The target is a thioesterase from the Bacteroidota/Chlorobiota group.

Target sequence: MSRTSMTEQALEHLEQLIMQEMPITEHLQFSLSPKEDGCLCASAPLKPNANHMGTAFGGSLSMLATVTGWAMMHQLVDNMKQQVEVIIQESDIEYLKPVCENISVVCERPNEDALDRFQAMLDRWGRARLDLKCKIEAAGECAFTFMGRYVALADDKEDDQPAHASLTPVGIAEE

Starting minibinder sequence: MKITEEQARKIFDQLMWLAYFYPSPLTDEELVEKYVRLLRDHLKKNGMTDEEIEEFLSREIKEAEWLTQ

Here is the predicted structure of the unmutated complex.
Amino acid sequence: MSRTSMTEQALEHLEQLIMQEMPITEHLQFSLSPKEDGCLCASAPLKPNANHMGTAFGGSLSMLATVTGWAMMHQLVDNMKQQVEVIIQESDIEYLKPVCENISVVCERPNEDALDRFQAMLDRWGRARLDLKCKIEAAGECAFTFMGRYVALADDKEDDQPAHASLTPVGIAEE
Amino acid sequence: MKITEEQARKIFDQLMWLAYFYPSPLTDEELVEKYVRLLRDHLKKNGMTDEEIEEFLSREIKEAEWLTQ
Repeated sequence: MSRTSMTEQALEHLEQLIMQEMPITEHLQFSLSPKEDGCLCASAPLKPNANHMGTAFGGSLSMLATVTGWAMMHQLVDNMKQQVEVIIQESDIEYLKPVCENISVVCERPNEDALDRFQAMLDRWGRARLDLKCKIEAAGECAFTFMGRYVALADDKEDDQPAHASLTPVGIAEE
Repeated sequence: MKITEEQARKIFDQLMWLAYFYPSPLTDEELVEKYVRLLRDHLKKNGMTDEEIEEFLSREIKEAEWLTQ
């Protein structure tokens, strides 16, 4: 299927970037596509992601959701004209029913207030935190939920090392 | 020598990095409370009055809470 929109070309670039930065993700055989209302979809075939019982392996589901949220973060920061690193700080996952079909993950677009705060955090602290929701439906029912807390890290405002961060409160409290 | 508001804000921002972006078994709220208490003591030792500290912290905490909700 030909990708002809600027959005689909950008998503194809993100697919390649994800696989370059995190080579294990090639094994998902995923592809990204836009969804309505700015949501992002990641699709993957069941077969390479199946467990020994022929249903989707939970690790593949969590990795695919993580990747989808990571891709959403990159879409959101592309308009900021900054180089950022994106990491995931934590996630909360529920496996609700088996997935016995090709996998489709949908990441919801954050609301405008969340996006405004995200940008303001990045401007003020050089870091920004955003909670993203993903879900997988199977046979018309919710089979999997994911909430990922992602952090975007802007360059040059992070001369401090994380190890030294635990020493700063001690230094402030010094006599 | 009296600490400036700019210096105080830099320290506040470093503490918010620790509270919101550094892994911890404590909640965001618990860490912010802890760090604000330490910062209050530091600002007092460095020449800010109680009134200046209260005004500074209430403003900065409100903005940080809005940013991170």

All structures and binding effects described here are computed, and none has been measured.

## Design 1: positions 18 and 28

Changing binder leucine 18 to arginine and aspartate 28 to glutamate is predicted to strongly favor binding. In helix 1, Leu18 grazes target Pro169, whereas Arg18 finds no stable partner. In helix 2, Glu28 keeps the salt bridges that Asp28 makes with target Arg129 and Arg149. Its longer side chain may reach them more comfortably, but the two replacements cannot be credited separately. Both are kept, and this design becomes the template, the best sequence so far and the basis for comparison.

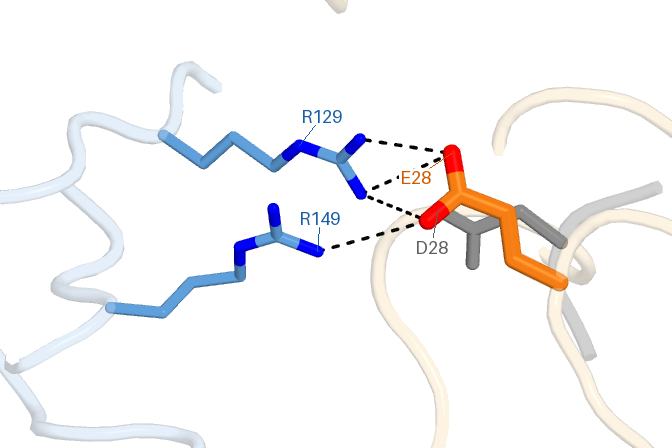
Aspartate 28 to glutamate beside target Arg129 and Arg149, with the old side chain gray, the new one orange and target residues blue. Only one of the repeated predictions is pictured each time, with dashes for its possible hydrogen bonds; a bond that most other predictions lack is treated as absent in the text.

## Design 2: position 12

With the change of phenylalanine 12 to tyrosine in place, the binder is predicted to underperform the template. Either ring at this helix 1 position only brushes target Arg124, but binder Phe21 loses its packing against target Arg129 and Val151. The added hydroxyl may therefore disturb how the helix sits. Phe12 stays.

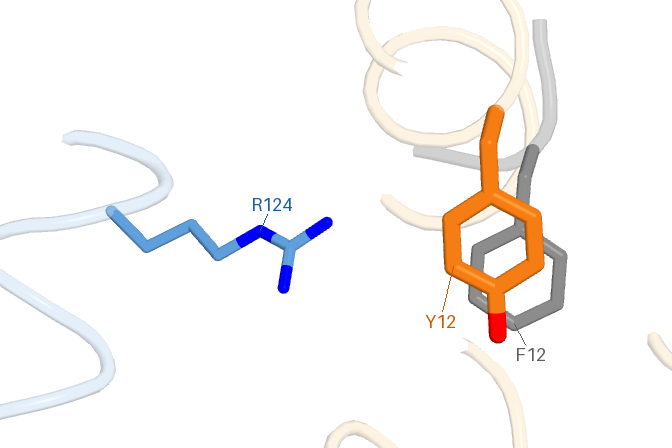
Phenylalanine 12 to tyrosine, shown with target Arg124.

## Design 3: position 63

On changing glutamate 63 to tyrosine, the binder's hold is expected to tighten. This helix 3 position trades a salt bridge with target Arg124 for packing against the same residue, and binder Phe21 gains contact with target Met121. An aromatic ring can lie along an arginine side chain, which may be worth more than another charge where binder Asp13 and Glu60 already pair with Arg124. Tyr63 joins the template.

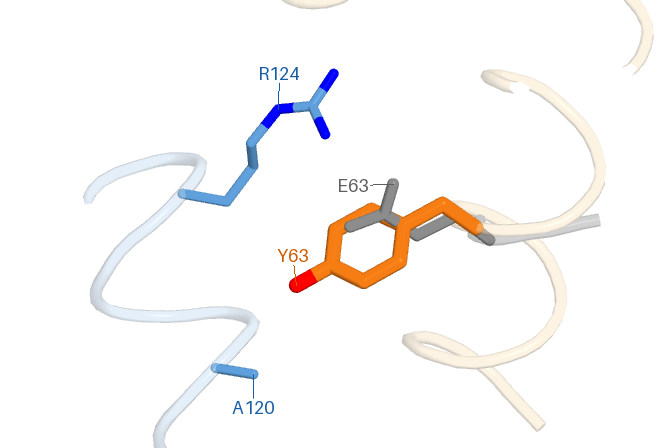
Glutamate 63 to tyrosine, shown with target Ala120 and Arg124.

## Design 4: positions 13 and 18

Set against the template, the design changing aspartate 13 to tyrosine and arginine 18 to tyrosine has far weaker predicted binding. In helix 1, Tyr13 still rests against target Arg124 and Trp125 and has a backbone hydrogen bond with the latter, but the salt bridge to Arg124 disappears. Tyr18 lies against target Pro169, whereas Arg18 only skims target Thr168. The lost charge pair is a plausible cause, although this design does not isolate it. Neither replacement is kept.

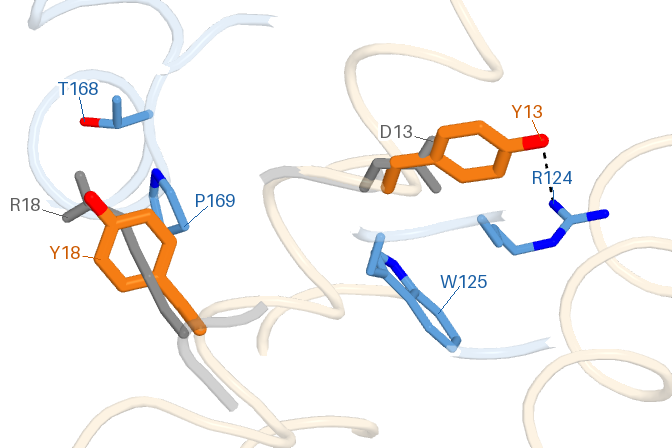
Aspartate 13 to tyrosine and arginine 18 to tyrosine, with target Arg124, Trp125, Thr168 and Pro169.

## Design 5: positions 14 and 28

Changing glutamine 14 to tyrosine and glutamate 28 to glutamine is computed to be unfavorable for binding. In helix 1, Gln14 makes only glancing contact with target Leu167 and Thr168, while Tyr14 settles against target Pro162. Gln28 hydrogen-bonds to target Gln89, Arg129 and Arg149 but cannot form the glutamate's salt bridges. A neutral amide may be a poorer match for these arginines, though Tyr14 could also contribute. The template is unchanged.

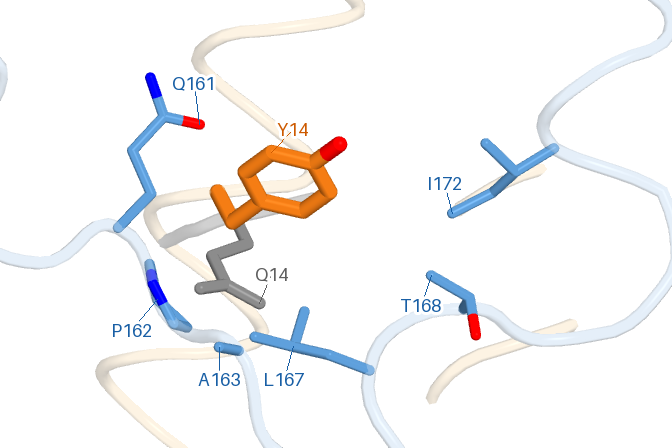
Glutamine 14 to tyrosine near target loop residues including Pro162, Leu167 and Thr168.

## Design 6: position 21

With phenylalanine 21 changed to tyrosine, the binder falls far short of the template in predicted binding. Phe21, in helix 1, nestles among target Met121, Trp125, Arg127, Ala128, Arg129 and Val151. Tyr21 gains a hydrogen bond to the Arg127 backbone but gives up packing with Met121, Ala128 and Arg129. The pocket seems unable to accept a hydroxyl without displacing the ring. Phe21 is retained.

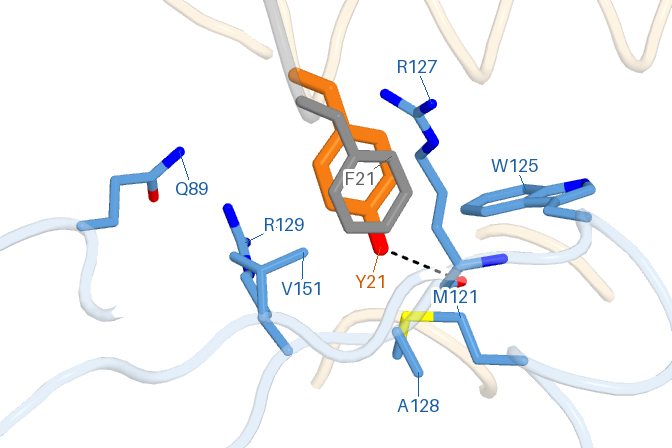
Phenylalanine 21 to tyrosine among target residues including Met121, Trp125, Arg127 and Val151.

## Design 7: position 60

Once glutamate 60 is changed to arginine, the binder's grip is expected to loosen sharply. Glu60, in helix 3, forms a salt bridge with target Arg124, whereas Arg60 has no lasting target contact. Binder Asp13 also loses its hydrogen bond to target Trp125. Reversing the charge probably turns attraction to Arg124 into repulsion. Glu60 stays.

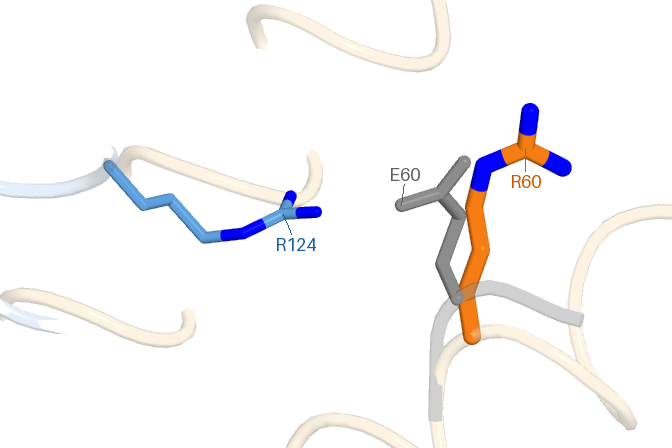
Glutamate 60 to arginine, shown with target Arg124.

## Design 8: positions 35 and 60

Compared with the template, the design changing tyrosine 35 to valine and glutamate 60 to glutamine is modelled as binding much more weakly. Gln60 reduces the salt bridge with target Arg124 to a hydrogen bond. In helix 2, Tyr35 has no consistent target contact, and Val35 scarcely reaches target Ile172. The result fits a need for negative charge at position 60, but the smaller, β-branched valine could also unsettle the binder's fold. Both replacements are dropped.

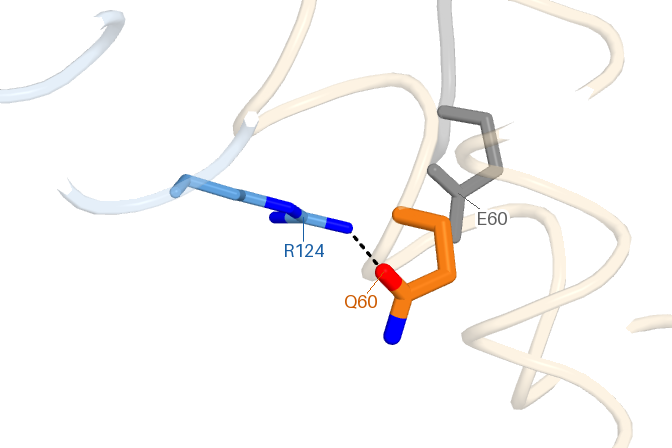
Glutamate 60 to glutamine, shown with target Arg124.

## Design 9: position 12

Changing phenylalanine 12 to glutamine is predicted to be highly unfavorable for binding. Phe12 makes little contact with target Arg124, and the Gln12 design cannot be placed reliably on the target, so contacts do not explain the loss. Since tyrosine is also unfavorable here, a fully nonpolar ring may support the binder's own structure. Phe12 remains.

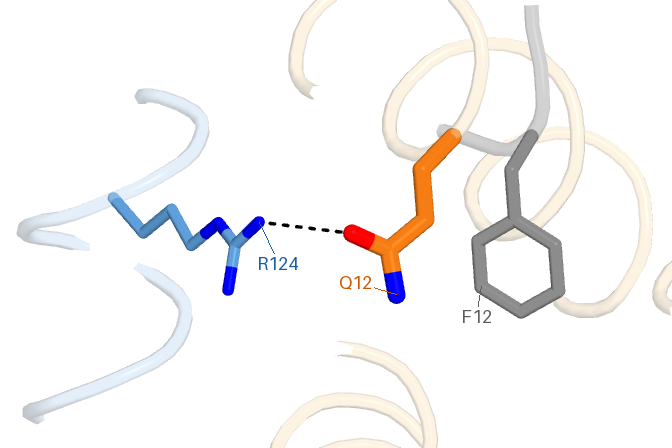
Phenylalanine 12 to glutamine, shown with target Arg124.

## Design 10: position 28

With glutamate 28 changed to proline, the binder trails the template in predicted affinity. The salt bridges to target Arg129 and Arg149 give way to marginal contact with Arg129. The missing charge is a likely cause, and proline may also strain helix 2. Glu28 is retained.

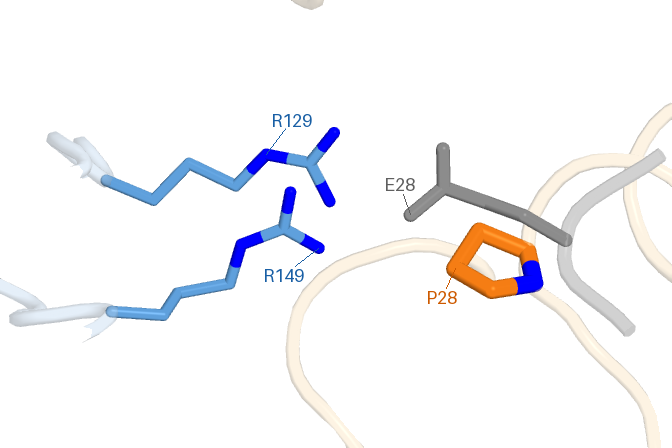
Glutamate 28 to proline, shown with target Arg129 and Arg149.

## Design 11: positions 13 and 20

On changing aspartate 13 to isoleucine and tyrosine 20 to aspartate, the modelled hold loosens greatly. In the template, Asp13 pairs with target Arg124 and hydrogen-bonds to target Trp125, against which Tyr20 of helix 1 also rests. The new design has no dependable bound arrangement. Isoleucine cannot make those polar interactions and aspartate lacks an aromatic face, so either replacement could be responsible. Neither is kept.

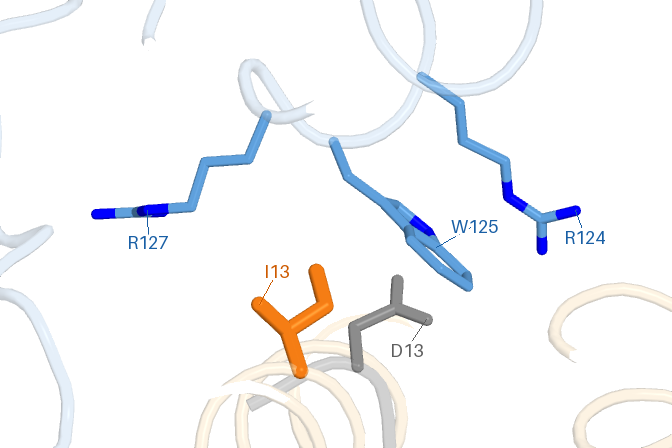
Aspartate 13 to isoleucine, with target Arg124, Trp125 and Arg127.

## Design 12: position 13

Relative to the template, the design changing only aspartate 13 to tyrosine is predicted to bind far more weakly. Its position on the target is too uncertain to assign contacts, but tyrosine cannot reproduce the salt bridge to target Arg124. This replacement alone could therefore account for the decline in design 4. Asp13 stays.

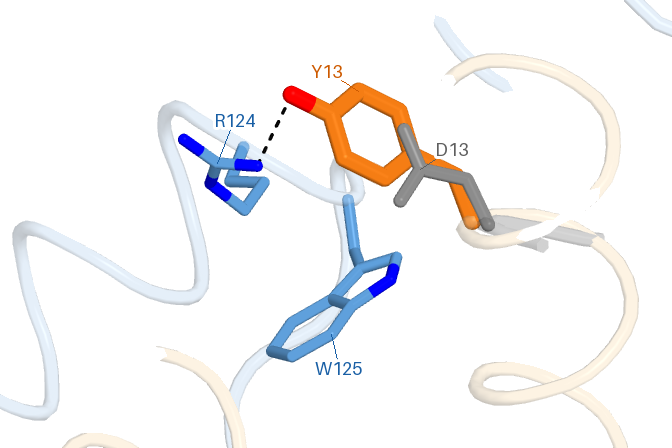
Aspartate 13 to tyrosine, shown with target Arg124 and Trp125.

## Design 13: position 17

Changing tryptophan 17 to isoleucine is computed to favor binding. Trp17, in helix 1, leans on target Arg127, while Ile17 contacts both Arg127 and target Trp125. Binder Tyr20 gains a backbone hydrogen bond with target Arg129 as binder Thr68 loses one. The smaller hydrophobic side chain may let helix 1 fit more snugly. Ile17 enters the template.

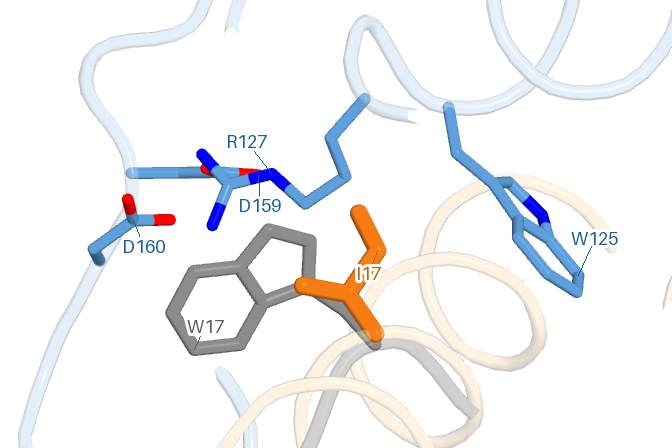
Tryptophan 17 to isoleucine, with target Trp125, Arg127, Asp159 and Asp160.

## Design 14: position 13

With aspartate 13 changed to glutamate, the binder is predicted to perform far below the template. Glu13 preserves the salt bridge to target Arg124 and packing against target Trp125, but loses the hydrogen bond to Trp125 and packing against Arg124. Charge alone appears insufficient, and the shorter aspartate probably has the reach to engage both residues properly. Asp13 is retained.

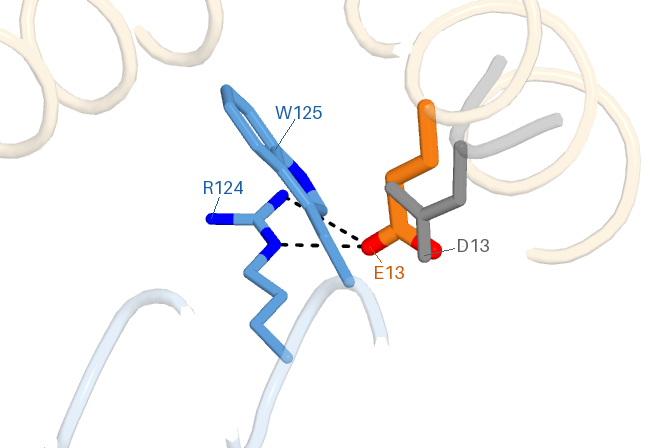
Aspartate 13 to glutamate, shown with target Arg124 and Trp125.

## Design 15: position 9

When arginine 9 is changed to lysine, the binder's hold is expected to stay about the same. Either helix 1 side chain lies against target Arg124 and brings a positive charge close to it, consistent with the similar outcome. The template keeps Arg9.

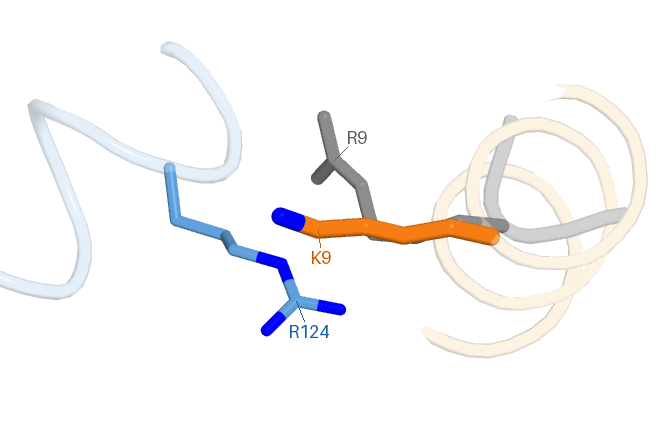
Arginine 9 to lysine, shown with target Arg124.

## Design 16: position 18

Beside the template, the design changing arginine 18 to glutamate has about equal predicted affinity. Arg18 now hydrogen-bonds to the backbone of target Leu167 and Thr168. Glu18 makes no persistent contact, while binder Leu15 gains packing against target Ile172. Tolerance of a charge reversal suggests that these loop hydrogen bonds add little or are readily offset. Arg18 stays.

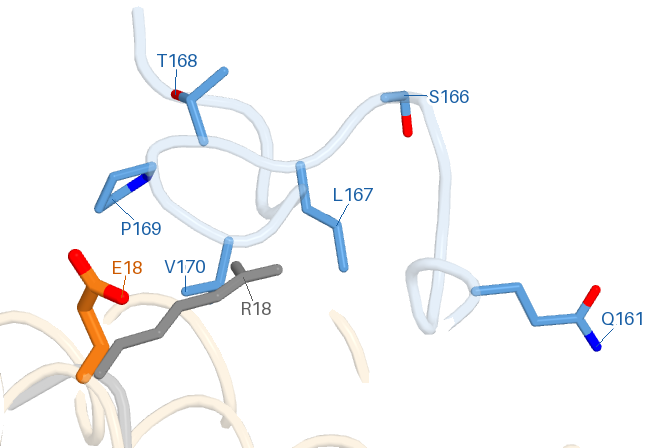
Arginine 18 to glutamate near target residues including Leu167, Thr168 and Pro169.

## Design 17: positions 17 and 60

Changing isoleucine 17 to tryptophan and glutamate 60 to tryptophan is predicted to be very unfavorable for binding. Trp17 keeps contact with target Arg127 but exchanges target Trp125 for Pro162, undoing a favorable replacement. Trp60 rests against target Arg124 without the salt bridge, a trade that suits position 63 but may not suit position 60. Their shares of the loss are unresolved, and neither is adopted.

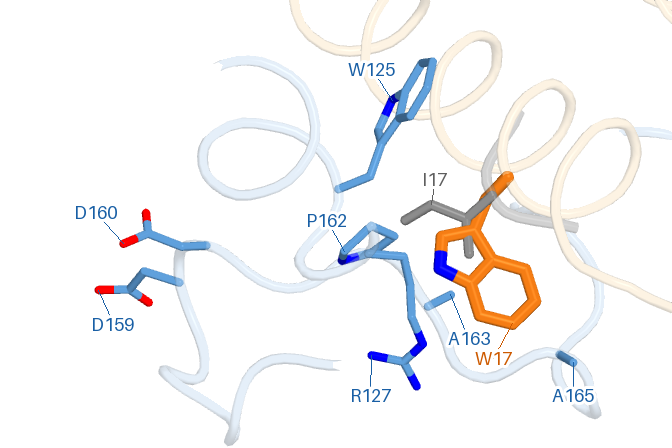
Isoleucine 17 to tryptophan near target residues including Trp125, Arg127 and Pro162.

## Overall design and target preferences

Design 13 ranks highest, with far better predicted binding than the start. It changes tryptophan 17 to isoleucine, leucine 18 to arginine, aspartate 28 to glutamate and glutamate 63 to tyrosine.

Final sequence: MKITEEQARKIFDQLMIRAYFYPSPLTEEELVEKYVRLLRDHLKKNGMTDEEIEEFLSREIKYAEWLTQ

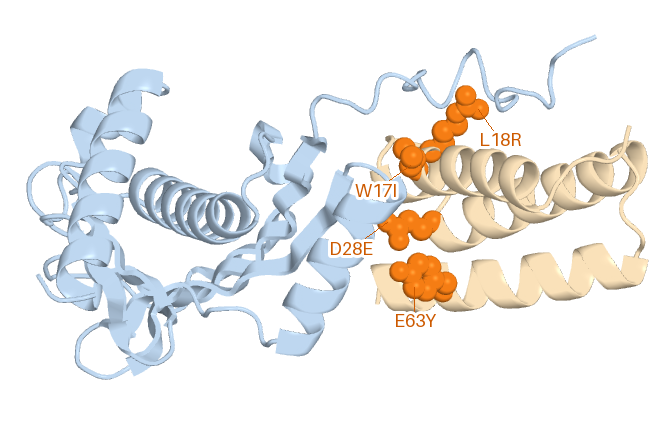
The final complex, with the target pale blue, the binder pale orange and side chains that differ from the start as orange spheres.

The predictions favor a binder that surrounds target Arg124 and Trp125 with well-placed acids and close packing: aspartate specifically at position 13, glutamate at 60, tyrosine at 63 and a compact hydrophobic residue such as isoleucine at 17. Binder Met16, Tyr20, Ala64, Leu67 and Thr68 also cover Trp125, although none is varied on its own. Phenylalanine is favored at position 21, in the pocket lined by target Met121 and Val151, as is an acid at 28 facing target Arg129 and Arg149.

Position 9 tolerates lysine and position 18 tolerates glutamate. The predictions disfavor removing the negative charge at 13, 28 or 60, lengthening the acid at 13, and adding polarity to binder Phe21 or Phe12, even though the latter hardly meets the target.